Case study: a minibinder for a Rieske domain-containing protein

The target is a Rieske domain-containing protein from Bacteroidota.

Target sequence: MLYTWHLVEGILFSAMEENKMHDFLVGDKQVALLKKNNTLHAFAATCPHAGARLCDGWLDAQGRIVCPLHKYRFDPANGRNTSGEGYKLKTYPVEIREDYIYIGL

Starting binder sequence: PSPEEMRELQEMLDEMERLVEEIERLPPGEGARKLRPYRIVIRAMREGPEPEDVPQMIAHLADKIRELRRMLRRLRQQ

Structure prediction before any mutation:
């Protein structure tokens, strides 16, 4: 798979709180970041079902992203919808370089 | 979840709703556009909260209430 590394402006990995989602415009895409267990997950900022902003939602007890509109649940590591059949959440490669965050788009 | 956690969740949802209503009573139209995400969360959490998720929901609402309180303070200073 081919992609280009983009710097996420305005945030350092060490400054991110665990289990909180933040979204950023990276290139021309809205990307959400989640720090979990001192690792970083990047995924599309909008829910694939109906386009709700995922950062307005929450994490469940299992660390899945819960969309606030219809409560679809996604695994942040692989984008798998674990609420049943249907929509998969696009995820992106992440690298941390000297506390700066890069996403493969 | 404990009965105490369920009461805390409901109290936080009530507080969040009161803050939203107070902001809506202030004159600037920008407030209305900024309130939609909060109303969506309130509705979602009142409509059958999954009991095992309640501690995470409480943590999320605490952040949202702080955001709304900052918004209200700023709007009252305009």
């Amino acid at each position: 798979m081919l992609y280009t590394w983009h710097l996420v402006e305005g945030i350092l990995f060490s400054a991110m709180e665990e289990n909180k989602m933040h979204d950023f415009l990276v290139g021309d895409k809205q990307v959400a970041l989640l720090k979990k267990n001192n690792t970083l997950h990047a995924f599309a900022a909008t829910c694939p079902h109906a386009g709700a902003r995922l950062c307005d939602g929450w994490l469940d007890a299992q660390g899945r992203i819960v969309c606030p509109l219809h409560k679809y649940r996604f695994d942040p590591a692989n984008g798998r919808n674990t609420s049943g059949e249907g929509y998969k959440l696009k995820t992106y490669p992440v690298e941390i370089r000297e506390d700066y965050i890069y996403i493969g788009l | 979840p404990s009965p105490e956690e369920m009461r805390e969740l409901q109290e936080m949802l009530d507080e969040m709703e009161r803050l939203v209503e107070e902001i809506e009573r202030l004159p600037p139209g920008e407030g209305a556009r900024k309130l939609r995400p909060y109303r969506i969360v309130i509705r979602a959490m009142r409509e059958g909260p999954e009991p095992e998720d309640v501690p995470q929901m409480i943590a999320h609402l605490a952040d949202k209430i702080r955001e709304l309180r900052r918004m209200l303070r700023r709007l009252r200073q305009q």

All structures and effects on binding described here are computed, not measured, and reflect how a structure prediction model judges the interface.

1. The binder change I65V is predicted to be neutral, and the starting design remains the running best. Position 65 lies in helix 3, where neither isoleucine nor valine makes steady contact with the target. Valine keeps the branched, hydrophobic character with one carbon fewer, a loss the binder appears to absorb.

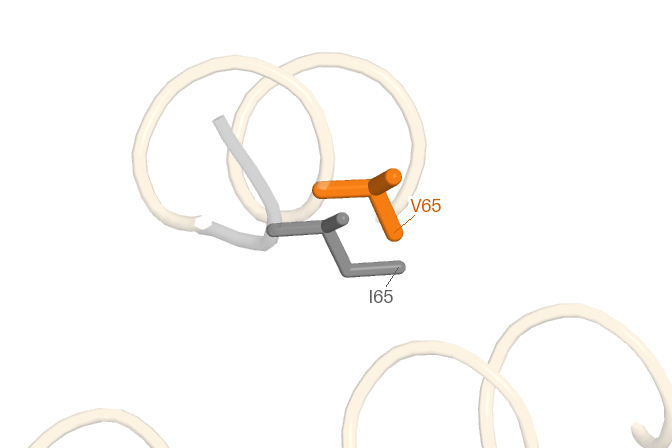
Close-up of I65V, with the old side chain in gray and the new one in orange; target residues, blue in these views, are too distant to be drawn. Here and below, any dashes link polar atoms that lie close in one sampled model; the text follows the consensus of the predictions, so the two can differ.

2. With L68A, also in the binder's helix 3, computed binding stays about level, and the change is not kept. Alanine removes most of the leucine side chain but is well suited to a helix. Neither residue engages the target steadily, so no direct contact is at stake.

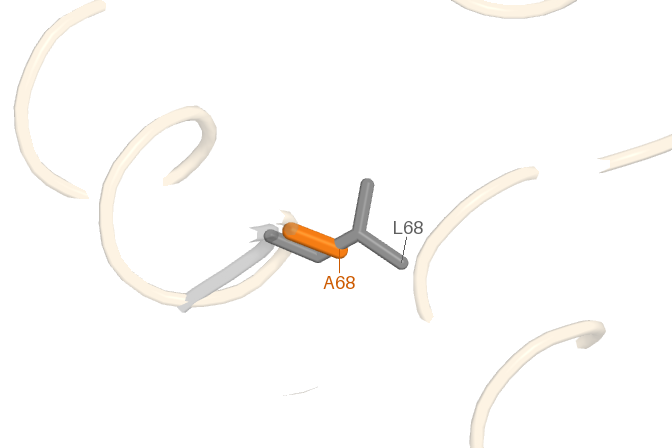
Close-up of L68A, with no target residue near enough to show.

3. L75A is predicted to be harmless, though it brings no gain and the running best stands. This leucine sits near the binder's C-terminus, at the far end of helix 3. It has no lasting contact with the target, and the alanine has none either.

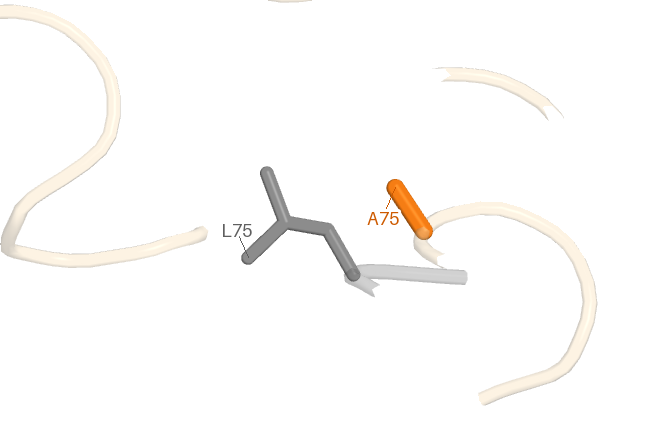
Close-up of L75A, with no target residue within drawing range.

4. Predicted affinity rises with G48E, and this variant becomes the running best. Position 48 lies in the loop joining binder helices 2 and 3. The glycine makes a backbone hydrogen bond to target K71, whereas the glutamate only grazes that lysine; nearby, binder E52 gains a contact with target A61.

An acidic residue beside a lysine suggests a salt bridge, but this model shows none. The benefit may instead come from a general electrostatic attraction, or from a loop that has fewer conformations to choose from once glycine is replaced. The contacts alone do not settle the question.

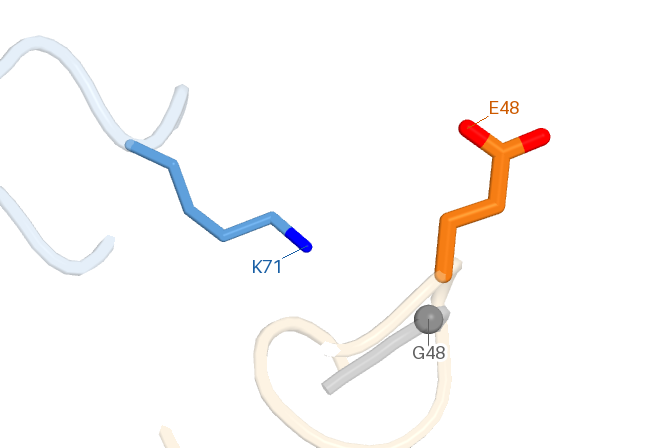
Close-up of G48E beside target K71.

5. M45L, in binder helix 2, is predicted to be strongly deleterious and is discarded. Both methionine and leucine pack against target W58, a tryptophan on a strand. With leucine, however, binder E47 loses its backbone hydrogen bond to target K71, and binder E52 leaves target A61.

The two side chains are similar in size and hydrophobicity but differ in shape. Methionine is unbranched and flexible, with a polarizable sulfur that sits well against aromatic rings. The branched leucine may meet the tryptophan in a way that displaces the adjoining loop.

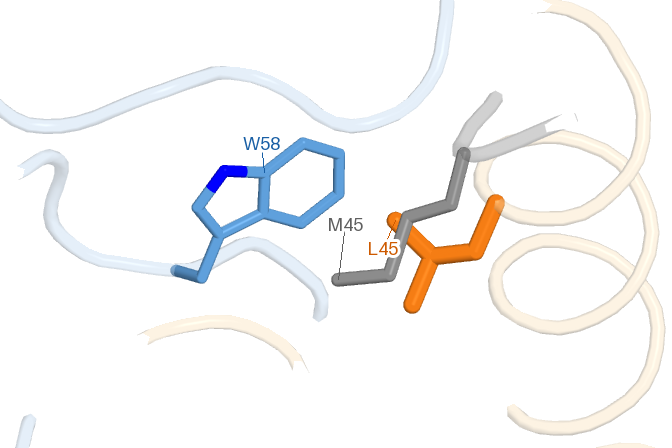
Close-up of M45L with target W58.

6. The A44E variant is far less likely to bind, by the model, and the running best is unchanged. Binder A44, in helix 2, packs against target W58 and K71 and makes a backbone hydrogen bond to K71. With glutamate in its place, the model finds no reliable bound arrangement, so new contacts cannot be assigned.

A plausible reading is that the helix approaches the target so closely here that only a small side chain fits. Glutamate adds both bulk and a charge that is costly to shield from water, and the neighboring lysine does not seem to compensate.

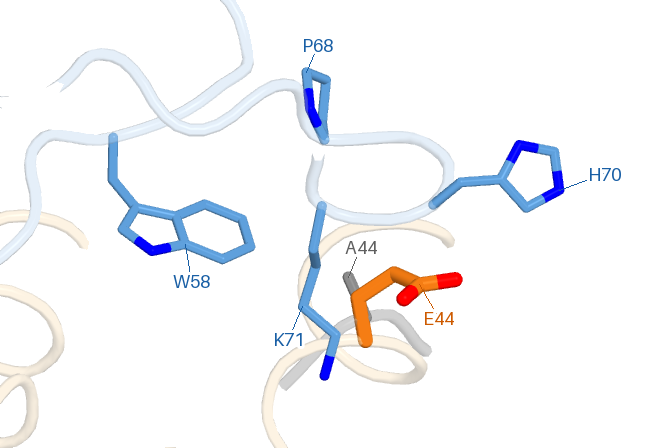
Close-up of A44E among target W58, P68, H70 and K71.

7. Computed binding goes down sharply with E52V, which is not carried forward. In the running best, binder E52 lies at the start of helix 3 and rests against target A61. The valine variant cannot be placed on the target with confidence.

A hydrophobic residue might seem a natural partner for alanine, but glutamate may have a structural role as well. Its negative charge is favorable at the N-terminal end of a helix, while valine is uncharged and a poorer helix former. The damage could therefore begin within the binder itself.

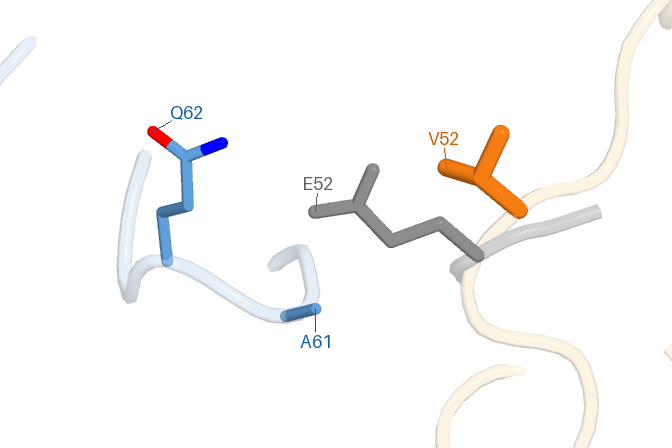
Close-up of E52V, with the variant laid onto the earlier design's pose, showing target A61 and Q62.

8. E52P is predicted to be very harmful, and the binder keeps its glutamate. The proline still packs on target A61 and also reaches target D60. Other contacts shift: binder V41 meets target D56, binder E48 forms a salt bridge with target K71, and binder Q56 hydrogen-bonds to the backbone of target L59. Meanwhile binder P37 leaves target D56, and binder D53 moves away from target D60, ending both their packing and their like-charge proximity.

These shifts suggest a binder that sits differently on the target, and the attractive new interactions do not rescue it. Proline is often tolerated at the start of a helix, so its rigidity need not be the cause. Like valine, it removes a flexible, acidic side chain, which may be the common reason for both results.

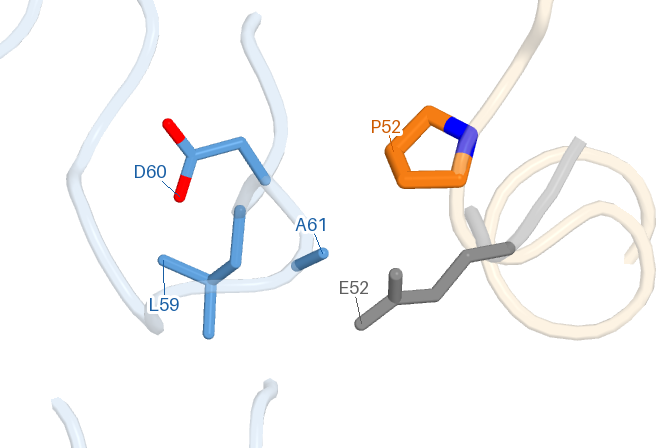
Close-up of E52P, with the old binder laid onto the new pose, showing target L59, D60 and A61.

9. H60F is predicted to be helpful, and the variant takes over as the running best, now carrying G48E/H60F. In binder helix 3, the histidine packs on target W58. Phenylalanine keeps that contact and also lies against target G57.

Glycine has no side chain and leaves backbone exposed that a flat ring can cover. A fully nonpolar ring also costs less to bury than the polar imidazole of histidine, which probably suits this patch beside the tryptophan. The contact between binder E52 and target A61 disappears despite the predicted gain, suggesting that the value of E52 does not rest on that contact.

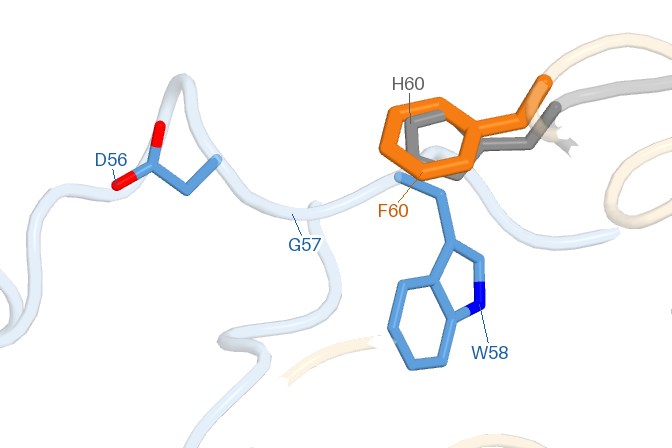
Close-up of H60F with target D56, G57 and W58.

10. Predicted affinity falls steeply with M57L, and the change is dropped. Binder M57 reaches from helix 3 to target W58, and leucine touches the same residue. The losses appear elsewhere: binder A44 no longer packs on target K71, binder E47 loses its backbone hydrogen bond to that lysine, and binder Q56 parts from target D60.

The pattern resembles that of M45L. A branched side chain against the tryptophan seems to disturb the fit of the surrounding surface, even though the hydrophobic contact itself survives.

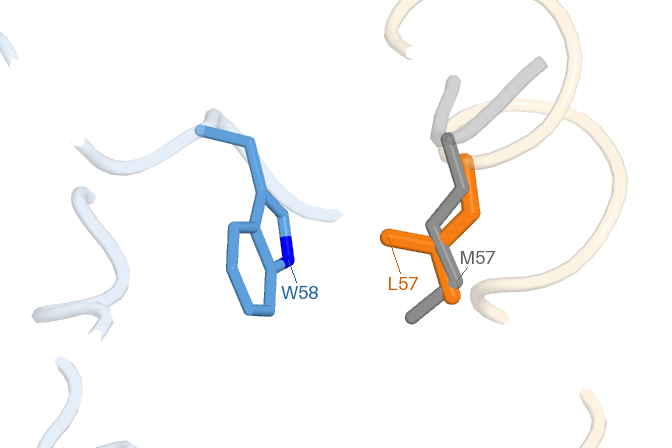
Close-up of M57L with target W58.

11. R74E leaves computed binding essentially unchanged and is not adopted. The change reverses a charge near the end of binder helix 3, where neither side chain holds a contact with the target. Charge this far along the helix appears to matter little for recognition.

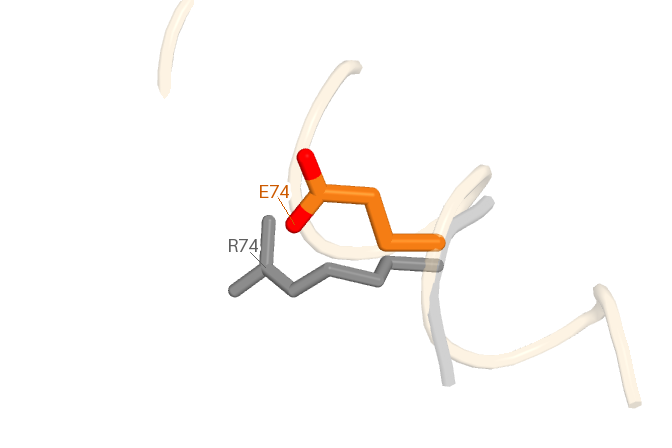
Close-up of R74E, with no target residue close enough to appear.

12. The L9F variant is more likely to bind, by the model, and the running best becomes L9F/G48E/H60F. Position 9 is in binder helix 1, and neither leucine nor phenylalanine steadily touches the target, so the contacts do not explain the gain. The larger aromatic side chain might improve packing among the binder's own helices and steady its binding surface, but this is conjecture.

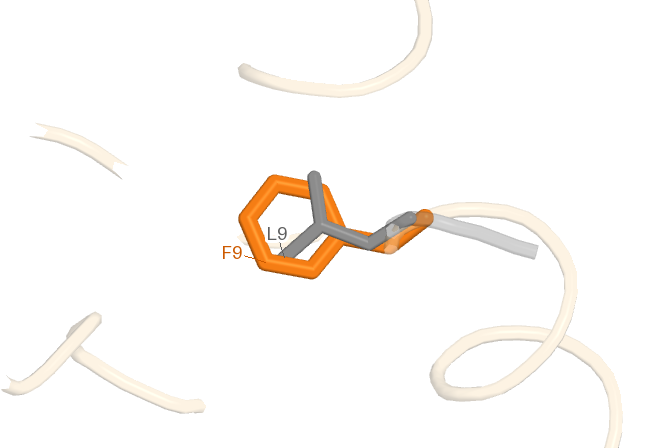
Close-up of L9F, with no target residue in range.

13. M45L, now made on the L9F/G48E/H60F binder, is predicted to be highly deleterious, and the methionine stays. Leucine again packs on target W58. This time binder V41 loses its contact with that tryptophan, binder A44 stops packing on target K71, and binder R66 comes close to the like-charged target K20.

The affected contacts differ from those in variant 5, but the predicted penalty is large in both backgrounds. This strengthens the inference that the shape of methionine helps seat helix 2 on the target.

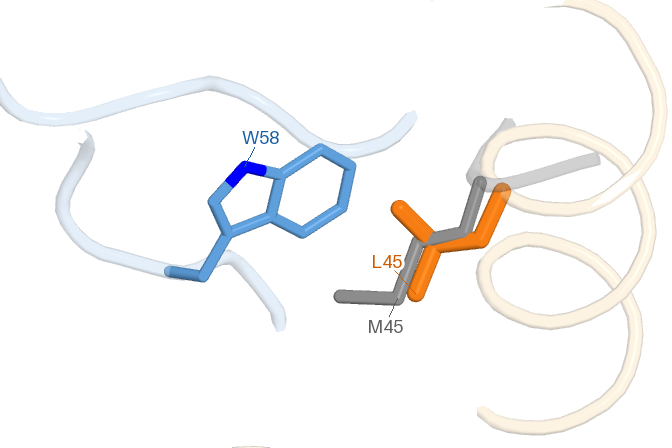
Close-up of M45L next to target W58.

14. Computed binding goes down heavily with E48G, which restores the original glycine in the binder's loop, so glutamate is retained. Either residue makes only a glancing contact with target K71. With glycine, however, the adjacent binder E47 loses its backbone hydrogen bond to that lysine.

The reversal agrees with variant 4 and suggests that glutamate acts indirectly, perhaps by helping to hold the loop in place. The starting design makes the E47 bond even with glycine at 48, so this support seems to depend on the rest of the sequence.

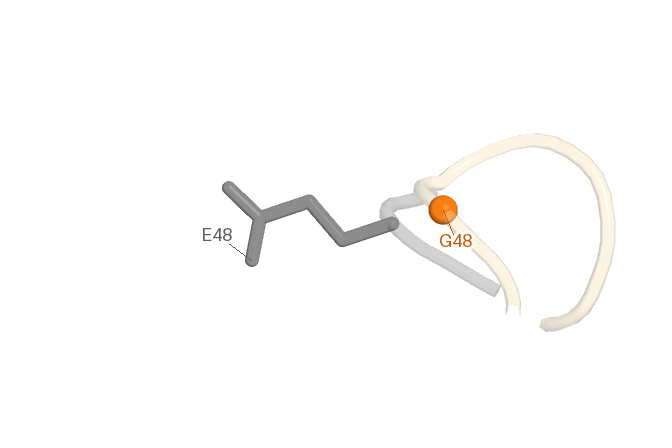
Close-up of E48G with target K71.

15. K34R is predicted to be neutral, leaving the running best as it is. The change preserves a positive charge early in binder helix 2. Arginine offers more ways to donate hydrogen bonds than lysine, but neither finds a steady partner on the target.

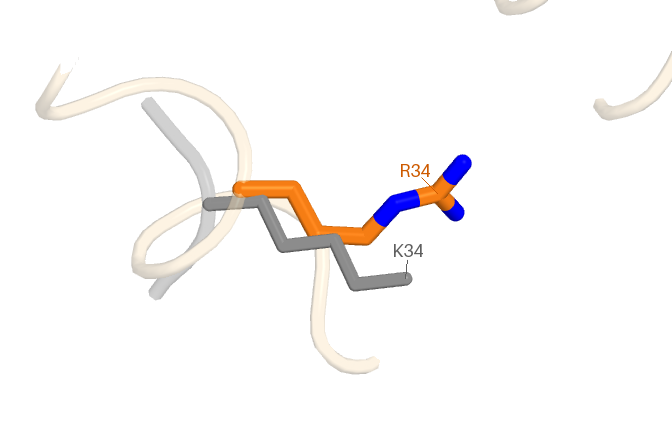
Close-up of K34R, with no target residue near enough to draw.

16. With A59D, predicted affinity hardly moves, and the alanine is kept. Position 59 of binder helix 3 lies between M57 and F60 in sequence, yet neither alanine nor aspartate makes steady contact with the target. Successive side chains in a helix point in different directions, which probably explains why an acid is tolerated here, unlike at the closely packed binder position 44.

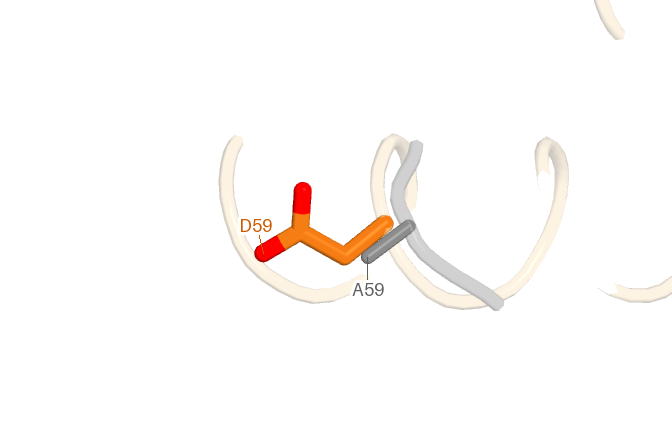
Close-up of A59D, with no target residue close enough to show.

17. M57L, made this time with F9 present, is predicted to be severely harmful and is set aside. Leucine maintains contact with target W58, but binder A44 loses its packing on that residue. As in variant 10, binder E47 gives up its backbone hydrogen bond to target K71, and binder Q56 separates from target D60.

Binder E48 gains a salt bridge with target K71, as it does with E52P. In neither variant does that ion pair appear to make up for the disturbed fit around it.

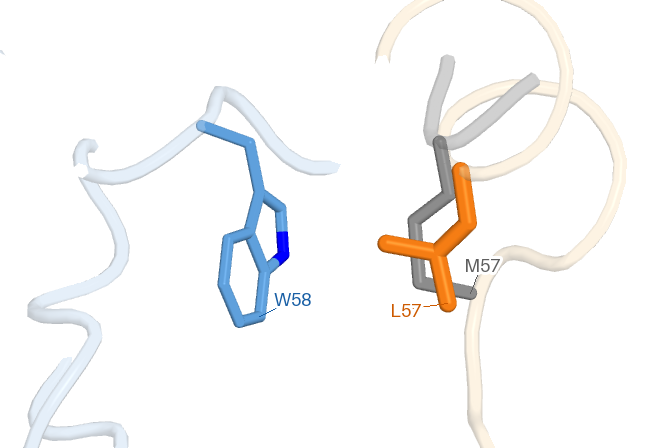
Close-up of M57L against target W58.

The best design overall is L9F/G48E/H60F. Its predicted binding is far better than that of the starting design, and its interface is modelled with confidence.

Final binder sequence: PSPEEMREFQEMLDEMERLVEEIERLPPGEGARKLRPYRIVIRAMREEPEPEDVPQMIAFLADKIRELRRMLRRLRQQ

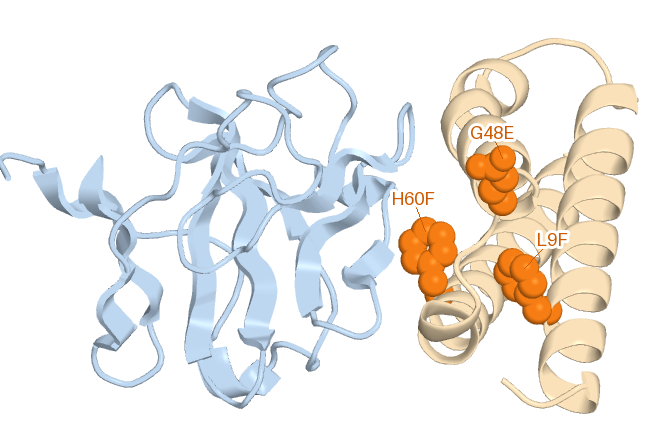
The whole final complex, with the target in pale blue, the binder in pale orange and the side chains that differ from the start as orange spheres.

The predictions favor a binder that closely surrounds target W58, using V41, A44 and M45 from helix 2 and M57 and F60 from helix 3. They prefer small alanine at binder position 44, flexible methionine at 45 and 57, and a nonpolar aromatic ring at 60 that also covers target G57. Beside this cluster, binder A44 and E47 make backbone hydrogen bonds to target K71, and the E47 bond is missing from several variants with much weaker computed binding. Glutamate at binder positions 48 and 52 and phenylalanine at 9 are also favored, apparently for indirect reasons.

Around this center, binder P37 packs on target D56, binder I40 on target P68 and L69, and binder Q56 on target D60 and A61. Binder D63 forms a salt bridge with target K20. Binder D53 pairs with target R73 and hydrogen-bonds to the backbone of target A61, while lying against the like-charged target D60. None of these binder positions is varied here, so their best side chains remain unknown.

The model disfavors leucine at binder positions 45 and 57, glutamate at 44, glycine at 48, and valine or proline at 52. It is largely indifferent to the changes tried at 34, 59, 65, 68, 74 and 75. Above all, the predictions favor preserving the fit around target W58 and K71, and an added salt bridge does not seem to replace that fit.